# Mutating a minibinder against a peroxiredoxin family protein

The starting design is a 69-residue minibinder that lays three β-strands against its target, a peroxiredoxin family protein.

Target sequence: MAETIVICKEGTVNSYLSALIIAANSKKGGEDIAVVFVQEGLAALVDKKFRYDPGLESYAADIEKNAAEMGVPSDPLELIKMASSAGVPLYACHAWMKLLGGKPPRFDVPEGLQKLELPDFLKELSSAKKVITL

Starting design: GKKKKYEVEFRYYDLKDGSIYAVLRITEYDEDEKYPPYYIKSSKGKPTPKKLKKIFKKFKKEAKKIINN

The two are predicted to dock like this:
């Protein structure tokens, strides 16, 4: 059970950077925090295809270099590994996995994520002190 | 008409600590896509000839898998 839940719903590199940097650093600071991937945030990890929000695409090179200077990968799959290594529980919403197709390979839980069943997700949401959507 | 086009981009960033951050981006274009999605791979390491050659070889292999699938 986490006191703070980050819902990552957008499948953009900028959203993964924000969600996973916040979660990993909060976990290192002793926070009880978890991340749940839904909608495009899950779909992009399944498809392994990403993009920046259009308004940030011209900043992509700067973001990549500056994130790396901070020790943070800008590759979303590497960001998942970073957050997992920091001890952050990372979940794939099982209801959204079903909505996205329900068959291998499209239905395989993305590496580094755990399946989260809808009843458990609802319990987590009603118990959390903070819910942040990115 | 309906064939996908790929753009392969290989970038290096020289970091202040003397290491490099290398990025492979493979953009997949459909005819109507204004903001096409891309596959991404990255690696961080020392900027030695051996390490750079290994990264390039790995990235070239990954790009072939994606384009030829």
């Amino acid at each position: 059970m986490a006191e703070t839940i980050v819902i990552c719903k957008e499948g953009t590199v900028n959203s993964y950077l924000s969600a996973l940097i916040i979660a990993a650093n909060s976990k290192k600071g002793g926070e009880d925090i978890a991340v749940v991937f839904v909608q495009e945030g899950l779909a992009a990890l399944v498809d392994k295809k990403f993009r920046y929000d259009p308004g940030l695409e011209s900043y992509a090179a700067d973001i990549e270099k500056n994130a790396a200077e901070m020790g943070v990968p800008s590759d979303p799959l590497e960001l998942i590994k970073m957050a997992s290594s920091a001890g952050v529980p990372l979940y794939a919403c099982h209801a959204w996995m079903k909505l996205l197709g329900g068959k291998p390979p499209r239905f395989d839980v993305p590496e580094g994520l755990q399946k989260l069943e809808l009843p458990d997700f609802l319990k987590e949401l009603s118990s959390a002190k903070k819910v942040i959507t990115l | 008409g309906k064939k996908k086009k790929y753009e392969v981009e290989f970038r290096y960033y020289d970091l202040k600590d003397g290491s490099i951050y290398a990025v492979l981006r493979i953009t997949e274009y459909d005819e109507d896509e204004k903001y096409p999605p891309y596959y991404i791979k990255s690696s961080k390491g020392k900027p030695t000839p051996k390490k750079l050659k290994k990264i390039f070889k790995k990235f070239k292999k990954e790009a072939k898998k994606i384009i030829n699938n």

All structures and changes in binding described here are a model's predictions, not experimental observations.

On the binder's first strand, R11, Y13 and L15 follow the target helix bearing A61, E64, K65, A68 and E69. On the second, Y21 hydrogen bonds to the backbone of target S74, while R25 and E28 form salt bridges with target E57 and K49, respectively. The third strand runs along the target's K48–Y52 loop, with Y38 making a backbone hydrogen bond to target F50, and reaches target D75 through I40 and S42.

## The third strand and the loop before it

Trial 1, I40N, scores below the starting design. Isoleucine rests against target F50 and D75, whereas the asparagine variant cannot be placed reliably on the target. A polar amide probably makes a poor neighbour for the phenylalanine ring.

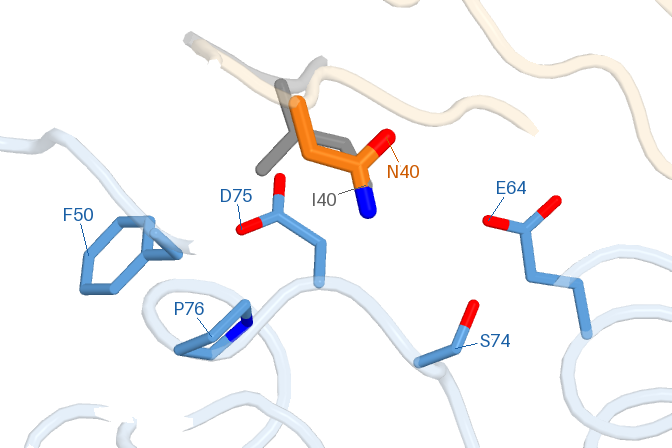
I40N near target F50, D75 and P76, with the old side chain gray, the new one orange and target residues blue. These views use one predicted model apiece and draw its polar contacts as dashes; some don't hold up in repeat predictions, and the text doesn't count them.

Trial 2, Y35R/P37L, also comes out behind in the prediction. Binder Y35 originally touches target P54, and binder P37 touches target K49. The mutant's placement is too uncertain to read new contacts, and neither mutation can be blamed alone.

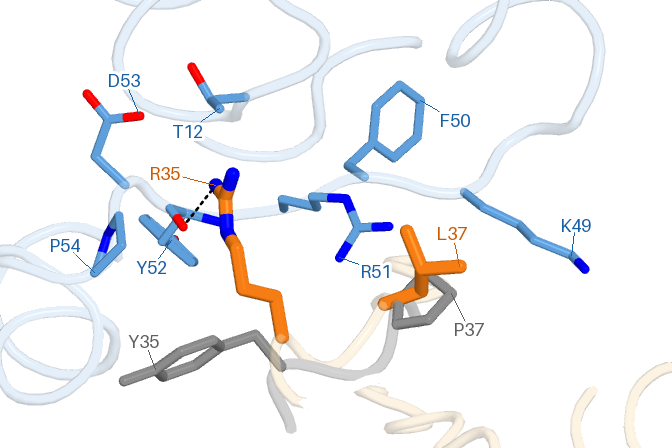
Y35R/P37L beside target K49, R51 and P54.

## Facing the target helix and its neighbouring loops

Trial 3, Y13H, is predicted to be advantageous and becomes the best design so far. Like tyrosine, histidine lies against target A61, E64 and K65 and hydrogen bonds to E64. Elsewhere, binder R11 now reaches target A61, and binder E33 forms a salt bridge with target R51. The smaller ring may let the strand settle against the helix while keeping its polar contact.

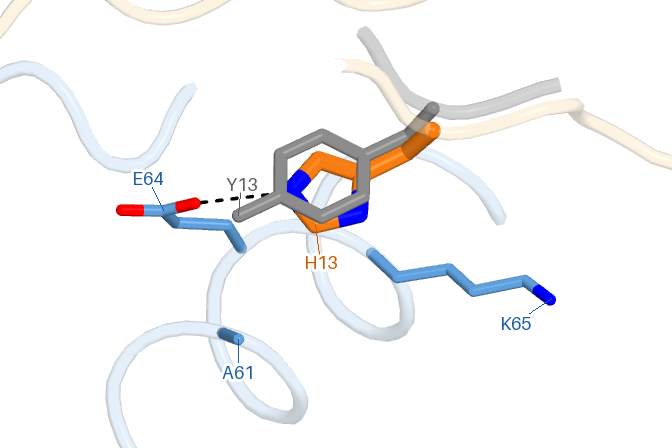
Y13H against target A61, E64 and K65.

Trial 4, Y21H/E28I, scores far below the best design so far. Binder H21 touches target E64 and A68 but lacks tyrosine's hydrogen bond to the target S74 backbone. Uncharged I28 gives up the salt bridge to target K49, and binder S42 loses its hydrogen bond to target D75. Any of these polar losses could contribute.

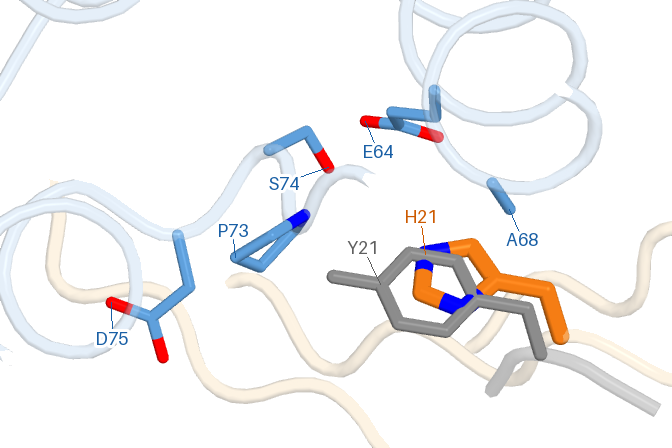
Y21H near target E64, A68 and S74.

Trial 5, E33I, is predicted to be very damaging. The salt bridge to target R51 disappears, and isoleucine finds no lasting partner. Nearby contacts also shift: binder Y35 leaves target P54 and cedes its backbone hydrogen bond with target R51 to binder P36, while binder P37 moves from target K49 to E57. This rearrangement may matter more than the missing charge.

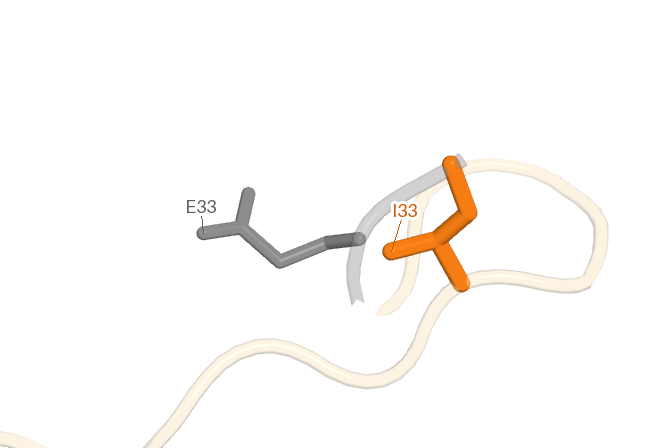
E33I, with the old binder overlaid on the new pose and no target residue near enough to draw.

In trial 6, H13W makes the design much less likely to bind, by the model. Tryptophan still covers target A61, E64 and K65, but the hydrogen bond to E64 goes, as does binder V23's contact with that glutamate. The double ring seems too bulky to preserve the local fit.

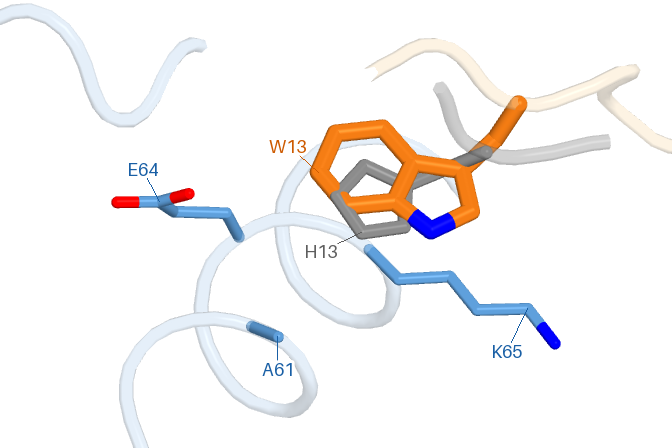
H13W beside target A61, E64 and K65.

Trial 7, K16N/Y35I, is predicted to be tolerated, scoring about level with the best design so far, and is not carried forward. Binder residue 16 still touches target E69 and hydrogen bonds to it through the backbone. Binder I35 keeps the backbone bond to target R51 and the contact with P54, and now also leans on R51, while binder Y38 reaches target V13. Bonds made by the main chain can survive a change of side chain, which may explain the tolerance.

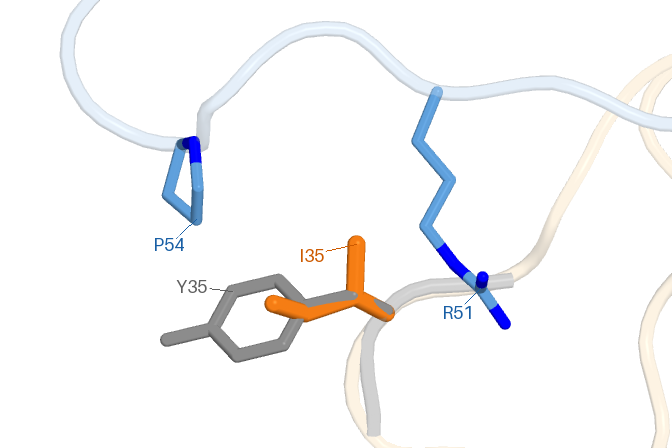
Y35I next to target R51 and P54.

Trial 8, H13N/K16R, comes out far behind in the prediction. Binder R16 adds a salt bridge to target E69, but N13 touches only target K65, losing A61 and the contact and hydrogen bond with E64. The loss of the ring is the likelier cause, although the mutations are not separated.

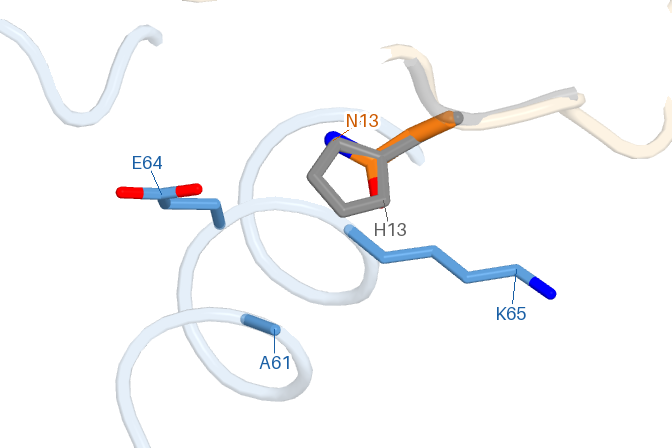
H13N with target A61, E64 and K65.

## The second and third strands against the target loops

Trial 9, Y39V, is inferior by the score. Tyrosine's contact with target K49 gives way to a hydrogen bond between the valine backbone and that of target F50. Binder Y38 picks up target K49, but the preceding loop shifts much as in trial 5: binder P36 engages target R51, while binder E33 and Y35 lose their contacts.

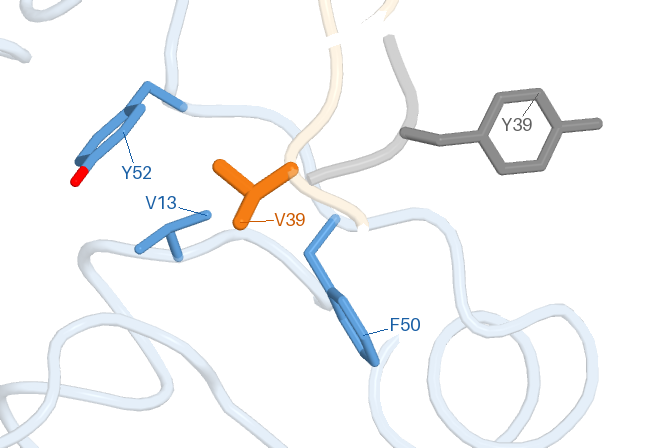
Y39V near target V13, F50 and Y52, with the old binder overlaid on the new pose.

Trial 10, Y39I, scores far below the best design so far. Isoleucine also leaves target K49 and bonds to the F50 backbone, additionally touching target V13, and the binder loop shifts similarly. Valine and isoleucine generally suit β-strands, but here both appear to pull the strand into a less favorable arrangement.

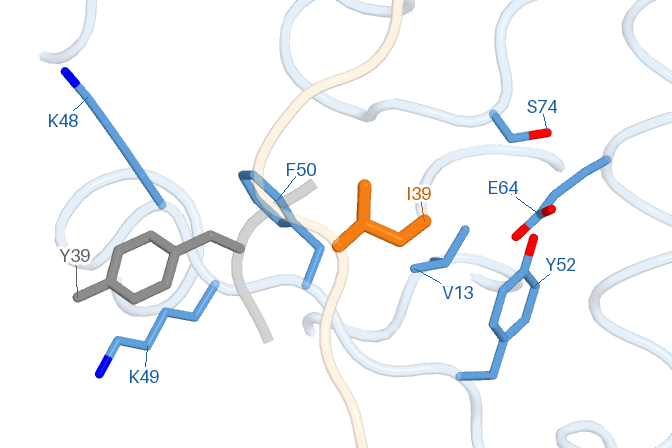
Y39I among target V13, K49, F50 and Y52.

Trial 11, Y21F, is predicted to be damaging. The ring stays against target A68, but without the hydroxyl there is no hydrogen bond to the target S74 backbone. Because only that group is removed, this is fairly direct evidence that the model values the bond.

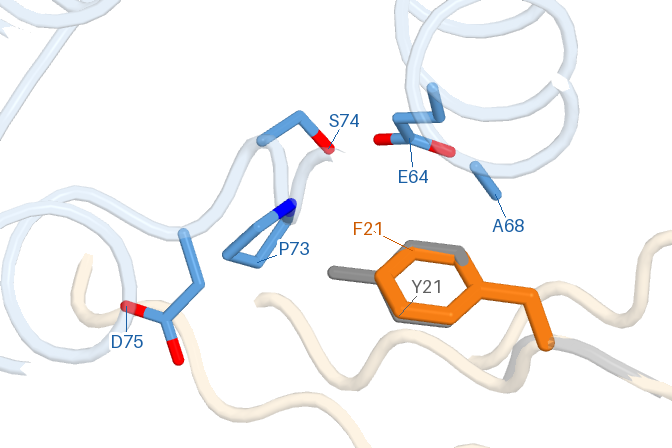
Y21F near target A68, P73 and S74.

Trial 12, P37S/K44L, comes out ahead in the prediction, and both mutations join Y13H in the best design so far. Serine touches target K49 as proline does, and neither lysine nor leucine at binder position 44 has a persistent target contact. The gains lie elsewhere: binder Y21 hydrogen bonds to the target D75 backbone, Y38 meets target Y52, and S42 rests against target D75.

Meanwhile, binder E33 and Y35 lose their bonds to target R51, so those appear dispensable, and binder I40 loses touch with target F50. Replacing the rigid proline may let the strand reseat, but the credit cannot be divided between the mutations.

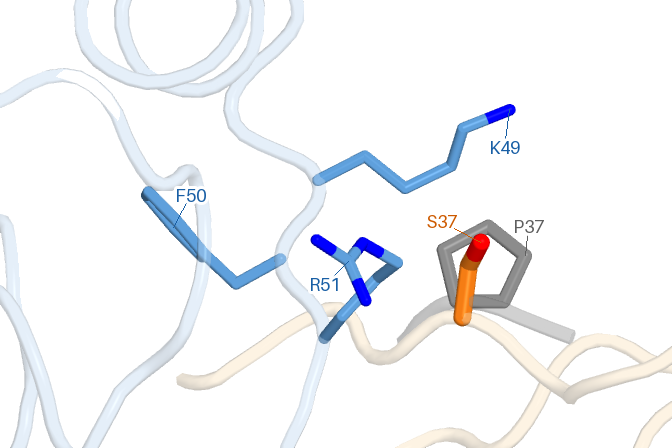
P37S beside target K49, F50 and R51.

## The binder helix and second strand

Trial 13, K51E in the binder's helix, leaves the score essentially unchanged and is not kept. Neither side chain holds a contact with the target, which probably explains why reversing the charge matters so little. Binder Y35 gains a contact with target R51 without evident benefit.

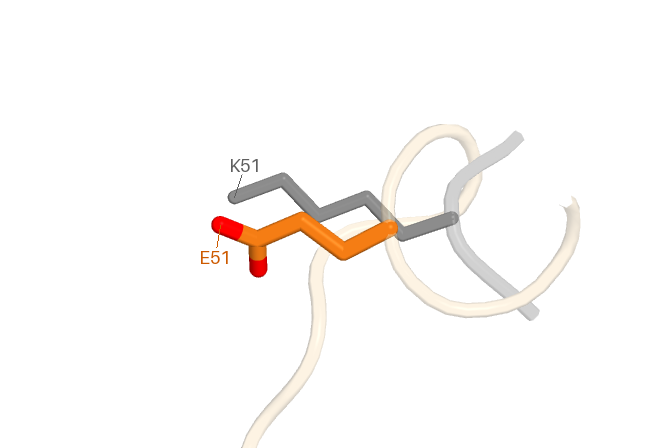
Binder K51E, with no target residue close enough to draw.

Trial 14, V23I, scores below the best design so far. Both side chains touch target E64, while binder Y39 loses a contact with target K48. The extra carbon might crowd the interface, but the contacts offer no clear explanation.

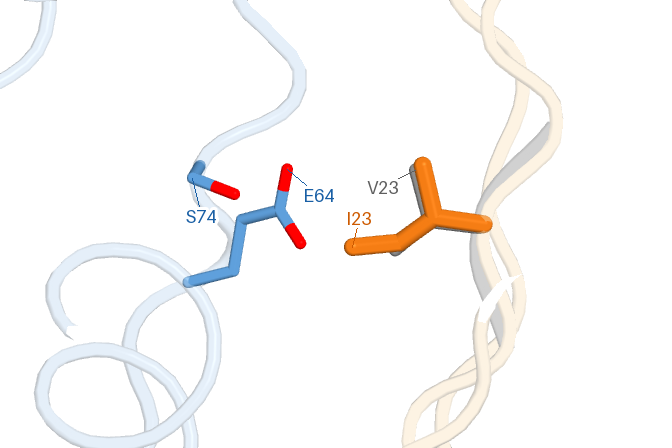
V23I near target E64 and S74.

With E28A, trial 15 is less likely to bind, by the model. Alanine is short and uncharged, and the salt bridge to target K49 vanishes with nothing in its place. Unlike trial 4, this isolates position 28 and suggests that the charge pair contributes in its own right.

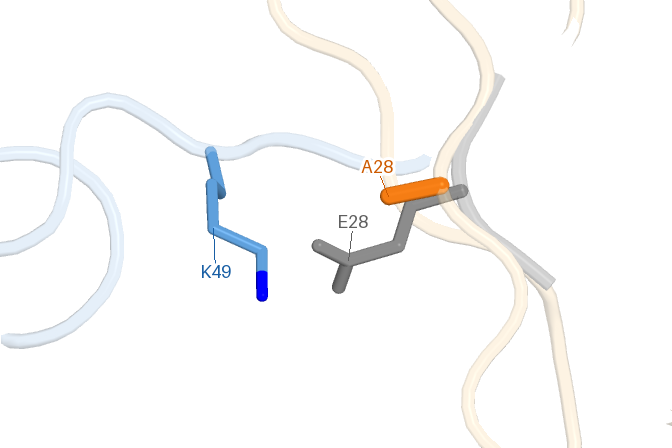
E28A opposite target K49.

## The first and third strands

Trial 16, H13Y/S37P, is far inferior by the score. Both restored residues keep their local contacts, with proline adding target R51, and binder I40 regains target F50. However, binder R11 leaves target A61, and binder Y21 loses its contact with target E64 and its bond to the D75 backbone. Undoing these earlier gains suggests that H13 and S37, taken together, help position other residues.

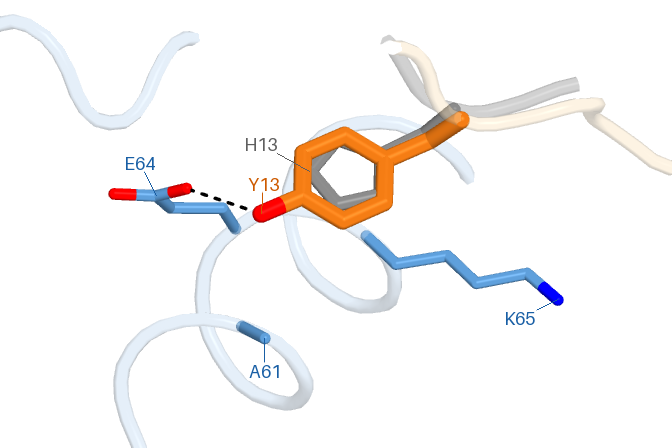
H13Y against target A61, E64 and K65.

Trial 17, S37I, falls far behind in the prediction. Isoleucine keeps target K49 and adds R51, and binder E33 recovers its salt bridge to that arginine, but binder S42 no longer nestles against target D75. A bulky, branched residue here may disturb the seating farther along the strand.

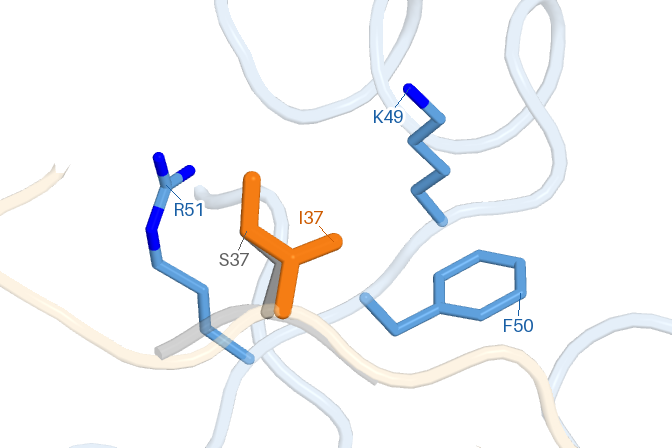
S37I beside target K49, F50 and R51.

Trial 18, R11L, is predicted to be strongly damaging. Arginine lies against target A61 and pairs with E64, whereas leucine makes no stable contact. Binder H13 also loses both of those target residues, including its hydrogen bond. New bonds from binder R25 to target E64 and from binder Y21 to target S74 do not compensate, suggesting that arginine both supplies charge and holds the histidine in place.

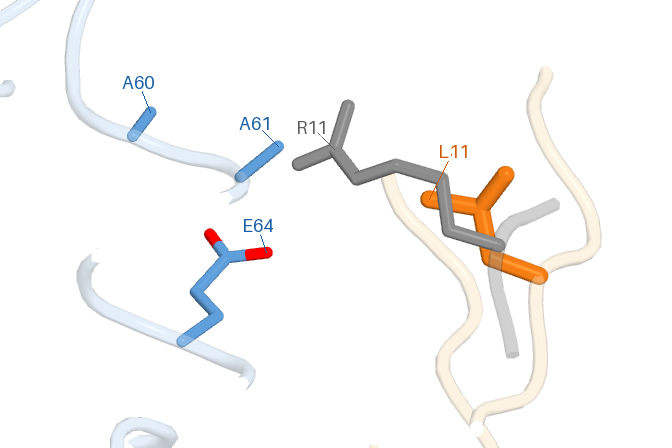
R11L near target A60, A61 and E64.

Trial 19, I40F, scores above the best design so far and is kept. Isoleucine at this stage touches only target D75, whereas phenylalanine reaches V13, F50, D75 and P76. Binder L44 also comes against target G71. The larger ring appears to fill a mostly nonpolar patch, consistent with asparagine's poor showing in trial 1.

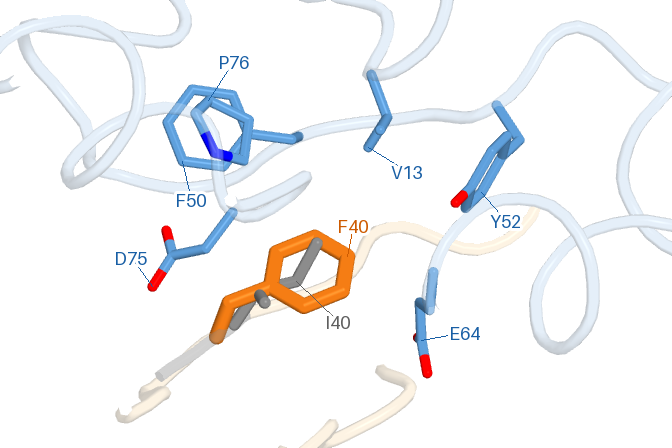
I40F among target V13, F50, D75 and P76.

## The whole interface

The best design overall carries Y13H/P37S/I40F/K44L. It scores far above the starting design, and its interface is predicted with confidence.

Final design: GKKKKYEVEFRYHDLKDGSIYAVLRITEYDEDEKYPSYYFKSSLGKPTPKKLKKIFKKFKKEAKKIINN

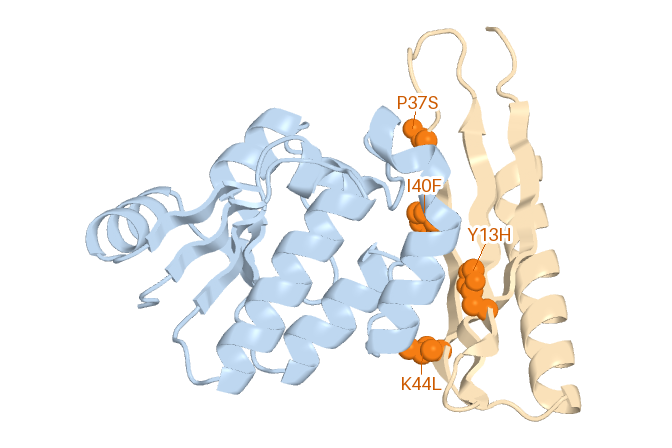
The final complex, with the target pale blue, the binder pale orange and side chains that differ from the start as orange spheres.

Against the target helix, the predictions favor arginine at binder position 11 and histidine at 13, both engaging target E64, with valine preferred to isoleucine at 23. Near target S74 and D75, they favor tyrosine at 21 for its hydroxyl and phenylalanine at 40 to cover target V13, F50 and P76. Around target K49, they favor an acidic residue at binder position 28, a small serine at 37 and tyrosine at 39, alongside the backbone bond from binder Y38 to target F50.

Binder positions 16, 35 and 51 appear more permissive for some substitutions. The predictions argue against enlarging H13 or S37, placing a polar amide at 40 or a β-branched residue at 39, and replacing R11, E28 or E33 with nonpolar side chains. In these models, an added contact does not make up for disturbing the interactions around target E64 and D75.